# An antibody Fv against a HicB-like antitoxin

The starting design is an antibody Fv whose heavy CDR-H3 loop lies between a strand and a helix of its target, a HicB-like antitoxin domain protein from Candidatus Diapherotrites. Every structure and binding effect described here is predicted by computation, not measured.

Target: MNYSILVYKDEDNVFIAECVELQGCISQGYTKDEALLNIKDAIKGYLESLDKHPEEKTNLIFRQTIGLIPVTV

Starting design: VH: EVQLVQSGAEVKKPGDSLKISCKGSGYFSKIHAIGWVRQKPGKGLEWMGIIFFHDSETRYSPSSLGQVSISVDKSISTAYLQWSSLKASDTAMYYCARARNLWGPQRGKSPLRYWGQGTLVTVSS VL: QSVLTQPPSVSAAPGQKVTISCSGSNSNIGSNYVSWYQQLPETAPKLLIYENYRRRSGIPDRFSGSKSGTSATLGITGLQTGDEADYYCGTYDSSLSAGVFGTGTKVTVL

This is the structural model for those sequences.
Amino acid sequence: MNYSILVYKDEDNVFIAECVELQGCISQGYTKDEALLNIKDAIKGYLESLDKHPEEKTNLIFRQTIGLIPVTV
Amino acid sequence: EVQLVQSGAEVKKPGDSLKISCKGSGYFSKIHAIGWVRQKPGKGLEWMGIIFFHDSETRYSPSSLGQVSISVDKSISTAYLQWSSLKASDTAMYYCARARNLWGPQRGKSPLRYWGQGTLVTVSS
Amino acid sequence: QSVLTQPPSVSAAPGQKVTISCSGSNSNIGSNYVSWYQQLPETAPKLLIYENYRRRSGIPDRFSGSKSGTSATLGITGLQTGDEADYYCGTYDSSLSAGVFGTGTKVTVL
């Protein structure tokens, strides 16, 4: 099972890893690699929570990730 | 810009019920948790509990467990702190604060990053 | 009983340095990140330091944090009258499964 991970910095320059297919599933770290290491345990915890809360499972919106495309305005 | 707006000051009597609110500008989402912090007159900060918006999981301090109820209404981005029967010792300033909802071993360990203005609750005869 | 102990007050002249200690145990400071909060008079608390030493965006570098073993320290250099406030350490306590705050320290500028 492959998940799409978006990595970005927050307003305090903390690295955030977010699982795109699982809305709200995030981890953090001091480096990009640390945030990515932590996302695996975050995904496991999130999926366990979905099993306990089936109402949140029905609220999950699947979106296929295509990419990030810059637009100049 | 993150703003947490709390409901107004309350003057109550012992035995009264009360529900106070904390609303986020724009939204609270699946990546957020709301903590509640009590400060009795002239005293320090006391962590009361936290609720995670994703699954409504709550955690309470030992002193708050069974004494208050923390809940959310996700549709209006609002968290609540509720008493069924107030005591005079509940007189305090009550703050809500927002933290990041991390998953896995980090869950529940994020600092309280954004704070509401506080709700003063006065309970007296 | 408070889980995290701080001195009740510290004071110094303008331009000087103060340090604020926060003493805990293995179940809290020893195992978890420490944060520091400033509460100016009649205002809500504000997060200054997270993850032991990291400053929030906009916090001047004269505020510093550190942690050693089961103790944490907040340092304030170049003390200004605007720094008069109560300061709280905070962390997660694994044995309580809850957040905890320190007893608080009032900083007075002489």

Residues are numbered sequentially along each chain, not by an antibody scheme. Heavy W103 pairs backbones with target I26 and rests against the helix at A42, G45, Y46 and S49. Heavy CDR-H2 meets that helix farther along, while light CDR-L2 faces target D12 and Y30. Each variant is compared with the parent, the best design so far.

## CDR-H3 and CDR-L2

Heavy G104 grazes target D41 and A42, and light R54 leans on target Y30. What do heavy G104→M and light R54→M do together?

Result: The variant ranks lower, and no reliable pose emerges. Methionine may crowd the helix where glycine fits, but the light replacement could also be responsible.

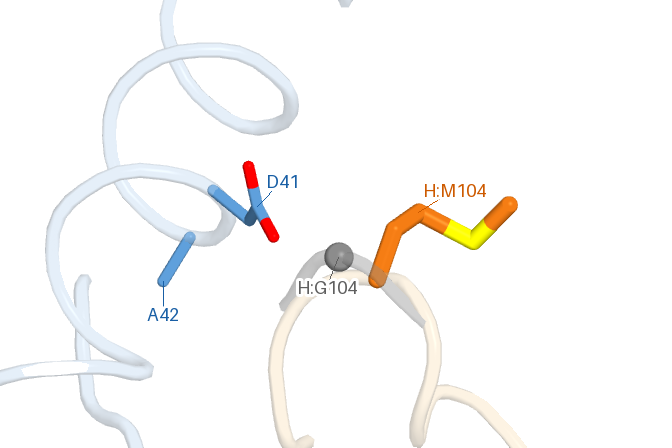
Heavy G104→M, laid onto the parent's pose near target D41 and A42, with the old side chain gray, the new one orange and the target's residues blue. Only one of the repeated predictions is pictured each time, with dashes for its possible hydrogen bonds; the text follows the consensus of the predictions, so the two can differ.

Light E51 hydrogen-bonds to target Q28 and Y30 and touches the Y30 ring. What follows from light E51→G?

Result: The modelled interface improves, and this becomes the parent. Glycine only brushes Y30, while heavy Q106 gains contact with target N38. Perhaps partly burying the glutamate's charge costs more than its bonds repay.

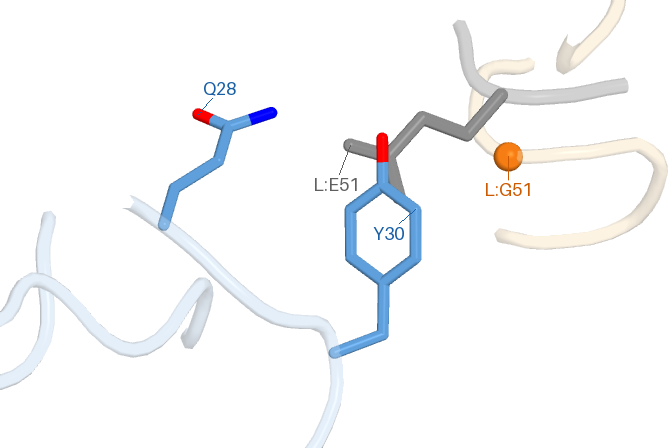
Light E51→G beside target Q28 and Y30.

Heavy P105 rests against target D41. How does heavy P105→N fare?

Result: It is predicted to be helpful and is carried forward. Asparagine keeps the contact and adds a hydrogen bond to D41 through its backbone. Proline has no backbone NH to donate, which probably explains the gain.

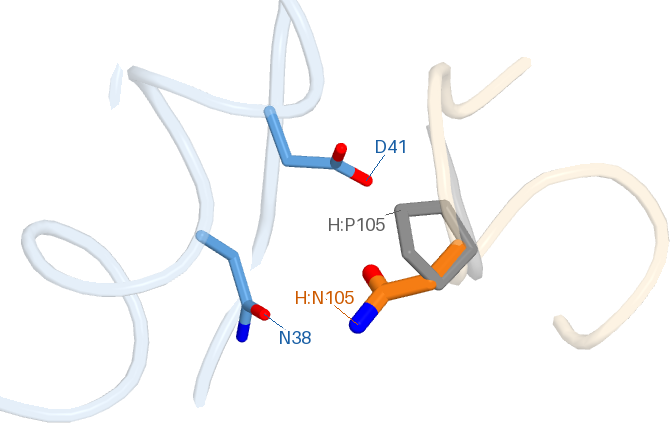
Heavy P105→N with target N38 and D41.

## The target's acidic loop

Heavy R113 forms salt bridges with target D10 and D12, and heavy Y114 hydrogen-bonds to target E11. What happens with heavy R113→P and Y114→K?

Result: The ranking hardly moves, and the parent stays. Neither new residue holds a steady contact, and light S57 loses its backbone bond to D12. These links may be worth little because water competes for them.

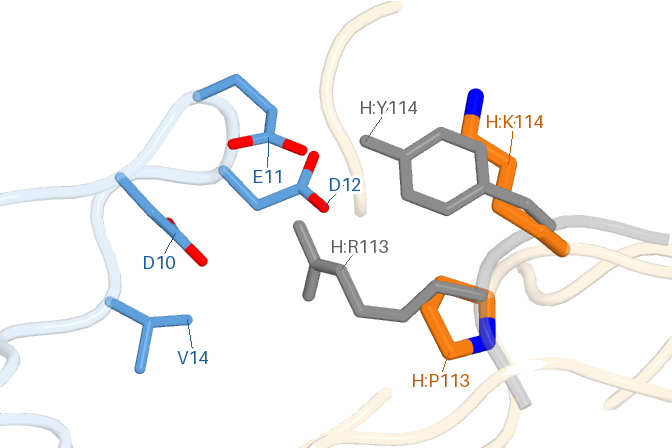
Heavy R113→P and Y114→K near target D10, E11, D12 and V14.

What about heavy Y114→F alone, removing the hydroxyl from the tyrosine that bonds to target E11?

Result: It is predicted to be harmless but is not adopted. Phenylalanine only skims E11, again suggesting a dispensable bond.

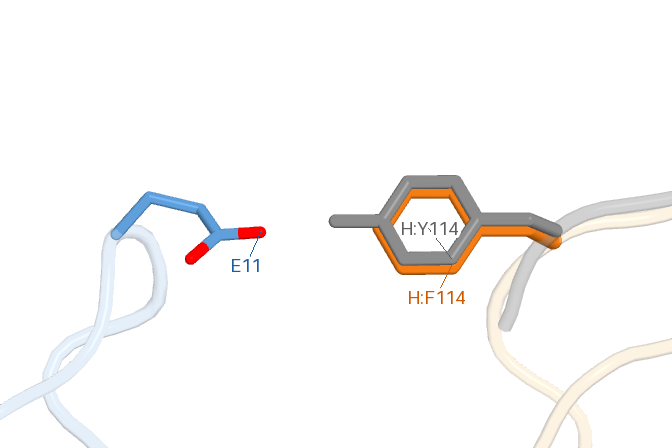
Heavy Y114→F beside target E11.

Light S57 hydrogen-bonds to target D12 and the backbone of E11. Does light S57→T make a difference?

Result: The variant is level with the parent, which stays. Threonine also has a hydroxyl and makes the same bonds. Elsewhere, heavy E57 loses its hydrogen bond to target H53 at no evident cost.

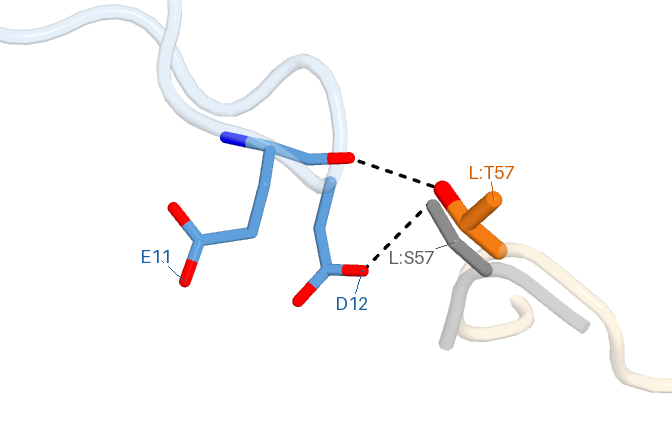
Light S57→T with target E11 and D12.

## The central strand and neighboring helices

Heavy L102 lies across target I26, S27 and Q28, while light R54 touches target Y30 and bonds to its backbone. How do heavy L102→I and light R54→H compare?

Result: The pair is inferior by the score. Isoleucine reaches the same three residues, and histidine touches Y30 without the bond. Heavy N105 gains a bond to target D41, but heavy Q106 lets go of target Q28 and heavy K30 of target Q23. Isoleucine's branching near the backbone may shift the loop, or histidine may be too short.

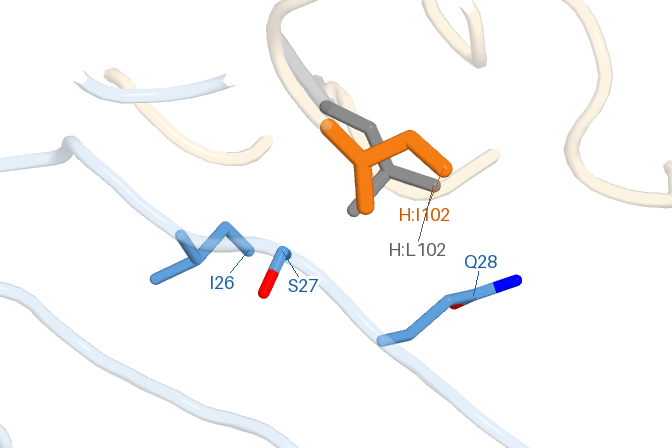
Heavy L102→I against target I26, S27 and Q28.

Heavy E57 bonds to target H53, and heavy Q106 bonds to the backbone of target Q28 while touching Q28 and N38. What comes of heavy E57→D with Q106→R?

Result: The modelled interface deteriorates sharply. Aspartate finds no steady partner, and arginine merely grazes N38. Since the H53 bond has already disappeared once without penalty, losing glutamine's fit against the strand is the likelier cause.

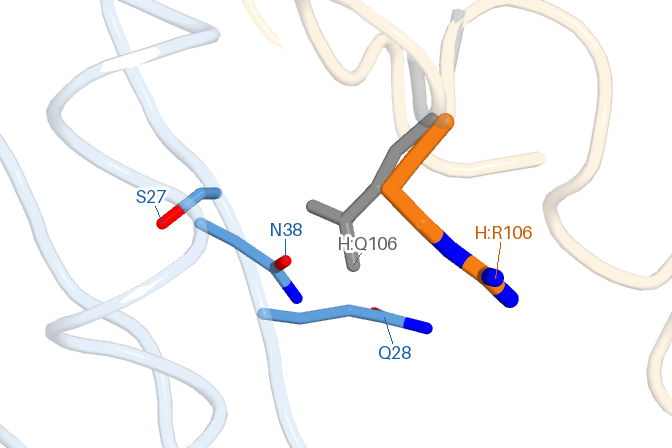
Heavy Q106→R near target S27, Q28 and N38.

Heavy H54 hydrogen-bonds to target Y46 and touches Y46 and E56. Heavy D55 bonds to target S49 and touches H53. Where do heavy H54→M and D55→L leave the design?

Result: It ranks about the same, so the parent stays. Methionine contacts Y46, and leucine meets S49, H53 and E56. Both hydrogen bonds go, as does heavy E57's bond to H53, so nonpolar contact can apparently substitute here.

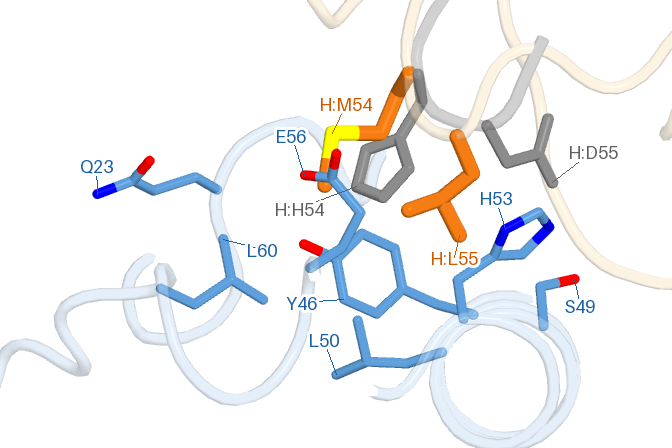
Heavy H54→M and D55→L near target Y46, S49, L50, H53 and E56.

Back at the strand, heavy L102 covers target I26, S27 and Q28. What is the effect of heavy L102→G?

Result: This is expected to be a weaker binder. Glycine scarcely reaches I26 and Q28. Heavy R100, Q106 and S110 pick up contacts with the strand, but these seem not to replace leucine's nonpolar cover.

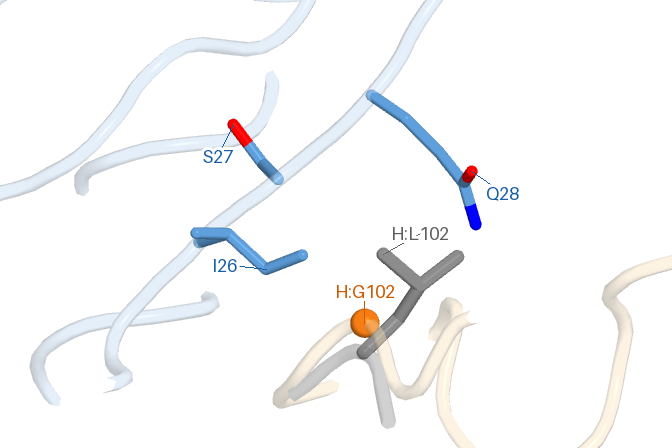
Heavy L102→G beside target I26, S27 and Q28.

Light Y33 lies against target Y30 and hydrogen-bonds to E34, and heavy E57 bonds to target H53. What do heavy E57→L and light Y33→T bring?

Result: Together they are predicted to be harmful. Neither new residue keeps a steady contact. Threonine lacks tyrosine's ring and reach, a plausible cause, although the pair does not isolate it.

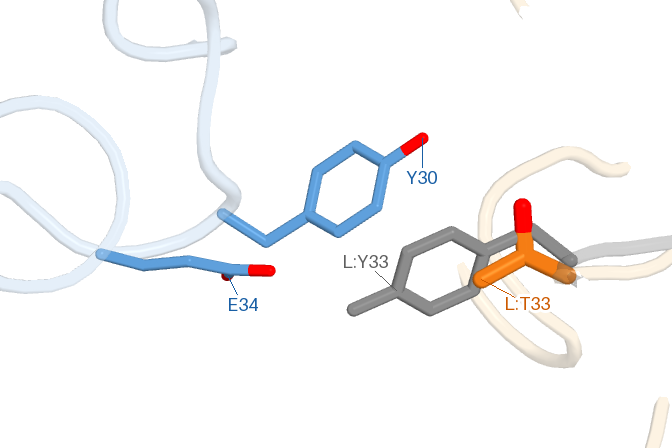
Light Y33→T near target Y30 and E34.

## The heavy loops around target Y46 and I26

Heavy H54 bonds to target Y46 and touches E56, while heavy G104 skims target D41, A42 and G45. How does the complex respond to heavy H54→K and G104→I?

Result: The variant ranks far lower, with no dependable pose. Both attempts to enlarge G104 end this way, hinting that the helix leaves little room. Each has a companion replacement, however, and lysine's charge beside Y46 may also hurt.

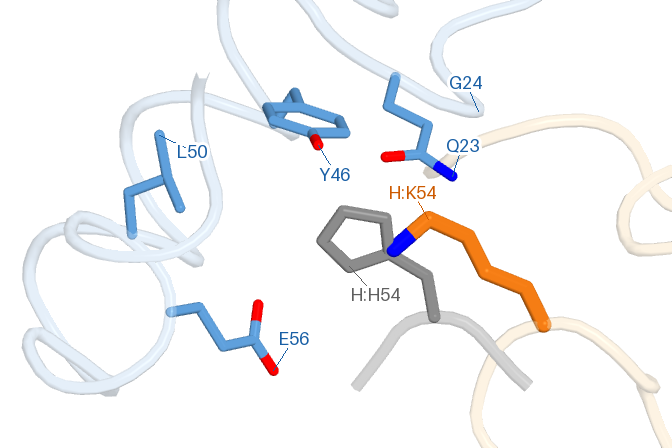
Heavy H54→K near target Q23, G24, Y46, L50 and E56.

With heavy H54 again bonded to target Y46 and heavy E57 to target H53, what do heavy H54→W and E57→N do?

Result: The modelled interface deteriorates. Tryptophan touches Y46 and E56 without the hydrogen bond, and asparagine makes no lasting contact. The large ring may fit awkwardly, but every replacement of heavy E57 also appears in a lower-ranked pair, so the cause remains open.

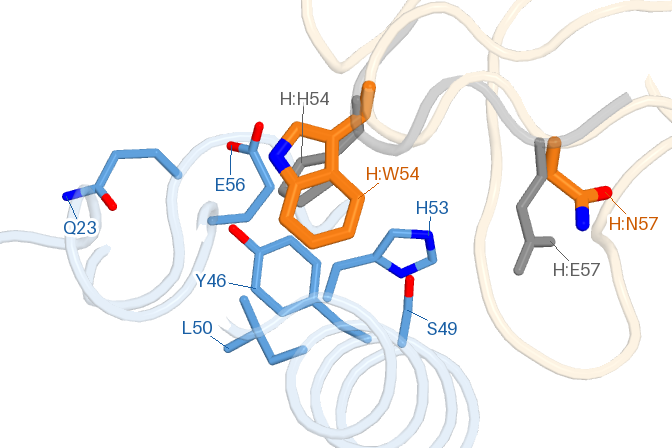
Heavy H54→W and E57→N near target Y46, S49, L50, H53 and E56.

Heavy H54 and D55 hydrogen-bond to target Y46 and S49, respectively. What happens with heavy H54→F and D55→A?

Result: The variant is superior by the score and becomes the parent. Phenylalanine nestles among target Y46, S49, L50 and E56. Alanine touches H53 and bonds to E56 through its backbone, while heavy K30 leaves target Q23. A medium-sized nonpolar ring probably suits this patch, and removing aspartate may ease repulsion from target E56; their shares cannot be separated.

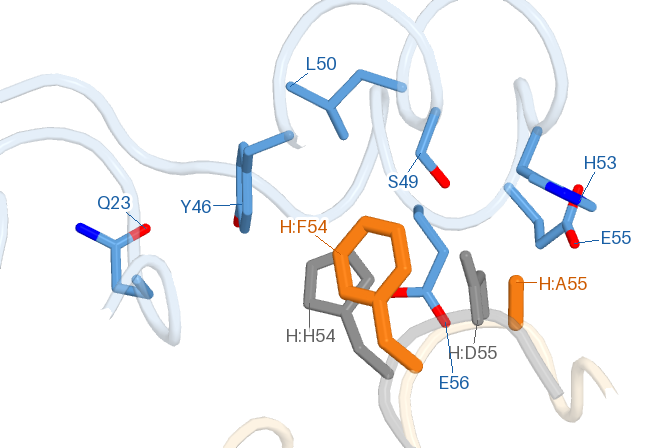
Heavy H54→F and D55→A among target Y46, S49, L50, H53, E55 and E56.

Heavy A55 now contacts target H53 and E56. Heavy W103 bonds to the backbones of target G24 and I26 and touches C25, A42, G45, Y46 and S49. How do heavy A55→D and W103→Y fare?

Result: The pair ranks lower. Aspartate regains the S49 bond and makes a backbone bond to H53, but loses the one to E56. Tyrosine keeps only C25, A42 and Y46, and heavy Q106 loses some contact with target Q28. Tryptophan's broad ring and indole NH are probably missed, though the restored charge may contribute.

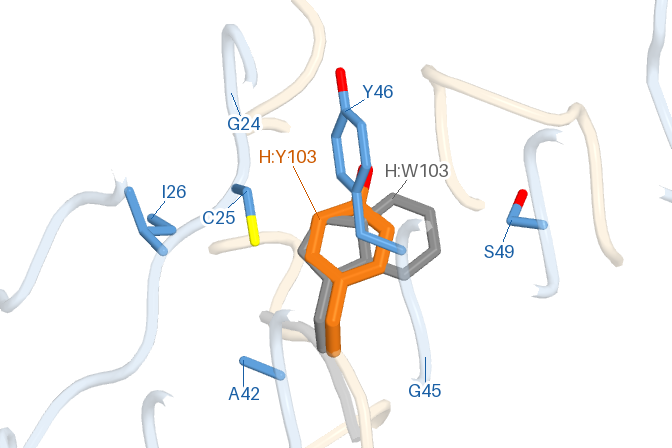
Heavy W103→Y with target G24, C25, I26, A42, G45, Y46 and S49.

Heavy I31 rests on target G24 and I26, which heavy N101 only brushes. What follows from heavy I31→K and N101→A?

Result: The variant is expected to be a stronger binder, and both replacements are kept. Lysine still touches I26 and adds a salt bridge to target E18, while alanine stays in slight contact. Heavy N105 loses some packing against target D41, and light R54 its bond to the Y30 backbone. The new charge pair is the likeliest benefit, though alanine may help too.

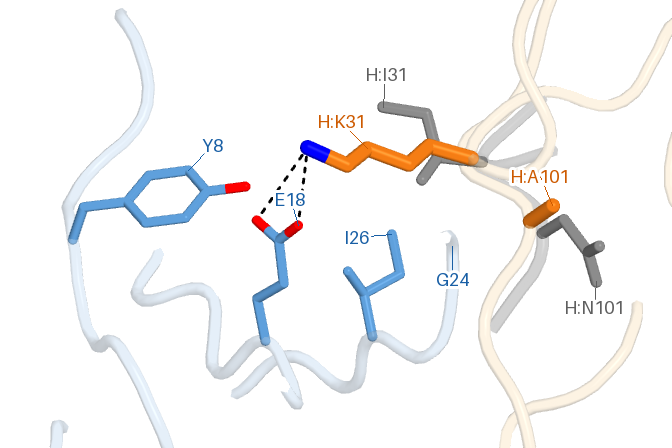
Heavy I31→K and N101→A near target Y8, E18, G24 and I26.

## The whole interface

This last variant is the best overall, ranking far above the start with a confidently predicted interface. It carries light E51→G and heavy I31→K, H54→F, D55→A, N101→A and P105→N.

Final design: VH: EVQLVQSGAEVKKPGDSLKISCKGSGYFSKKHAIGWVRQKPGKGLEWMGIIFFFASETRYSPSSLGQVSISVDKSISTAYLQWSSLKASDTAMYYCARARALWGNQRGKSPLRYWGQGTLVTVSS VL: QSVLTQPPSVSAAPGQKVTISCSGSNSNIGSNYVSWYQQLPETAPKLLIYGNYRRRSGIPDRFSGSKSGTSATLGITGLQTGDEADYYCGTYDSSLSAGVFGTGTKVTVL

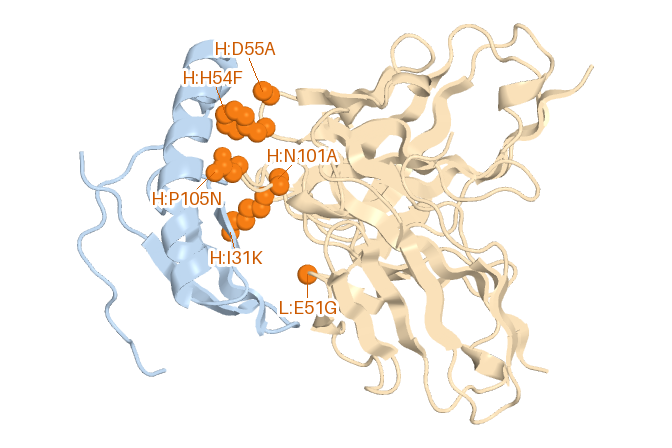
The final complex, with the target pale blue, the binder pale orange and the side chains that differ from the start as orange spheres.

The predictions favor a close-fitting CDR-H3: tryptophan at heavy 103 between strand and helix, leucine at 102 over target I26 to Q28, glycine at 104, asparagine at 105 bonding to target D41, and glutamine at 106 against target Q28. Around this core they favor phenylalanine at heavy 54 beside a small, neutral 55, and lysine at heavy 31 facing target E18, paired with alanine at 101. Near target Y30 they favor glycine at light 51 and keeping light Y33 and R54. Much of this evidence comes from paired replacements.

The tested contacts with target D10 to D12 tolerate change but yield no predicted gain. The predictions argue against glutamate at light 51, proline at heavy 105 and glycine at heavy 102, and, less certainly, against bulk at heavy 104, tyrosine at heavy 103 and arginine at heavy 106.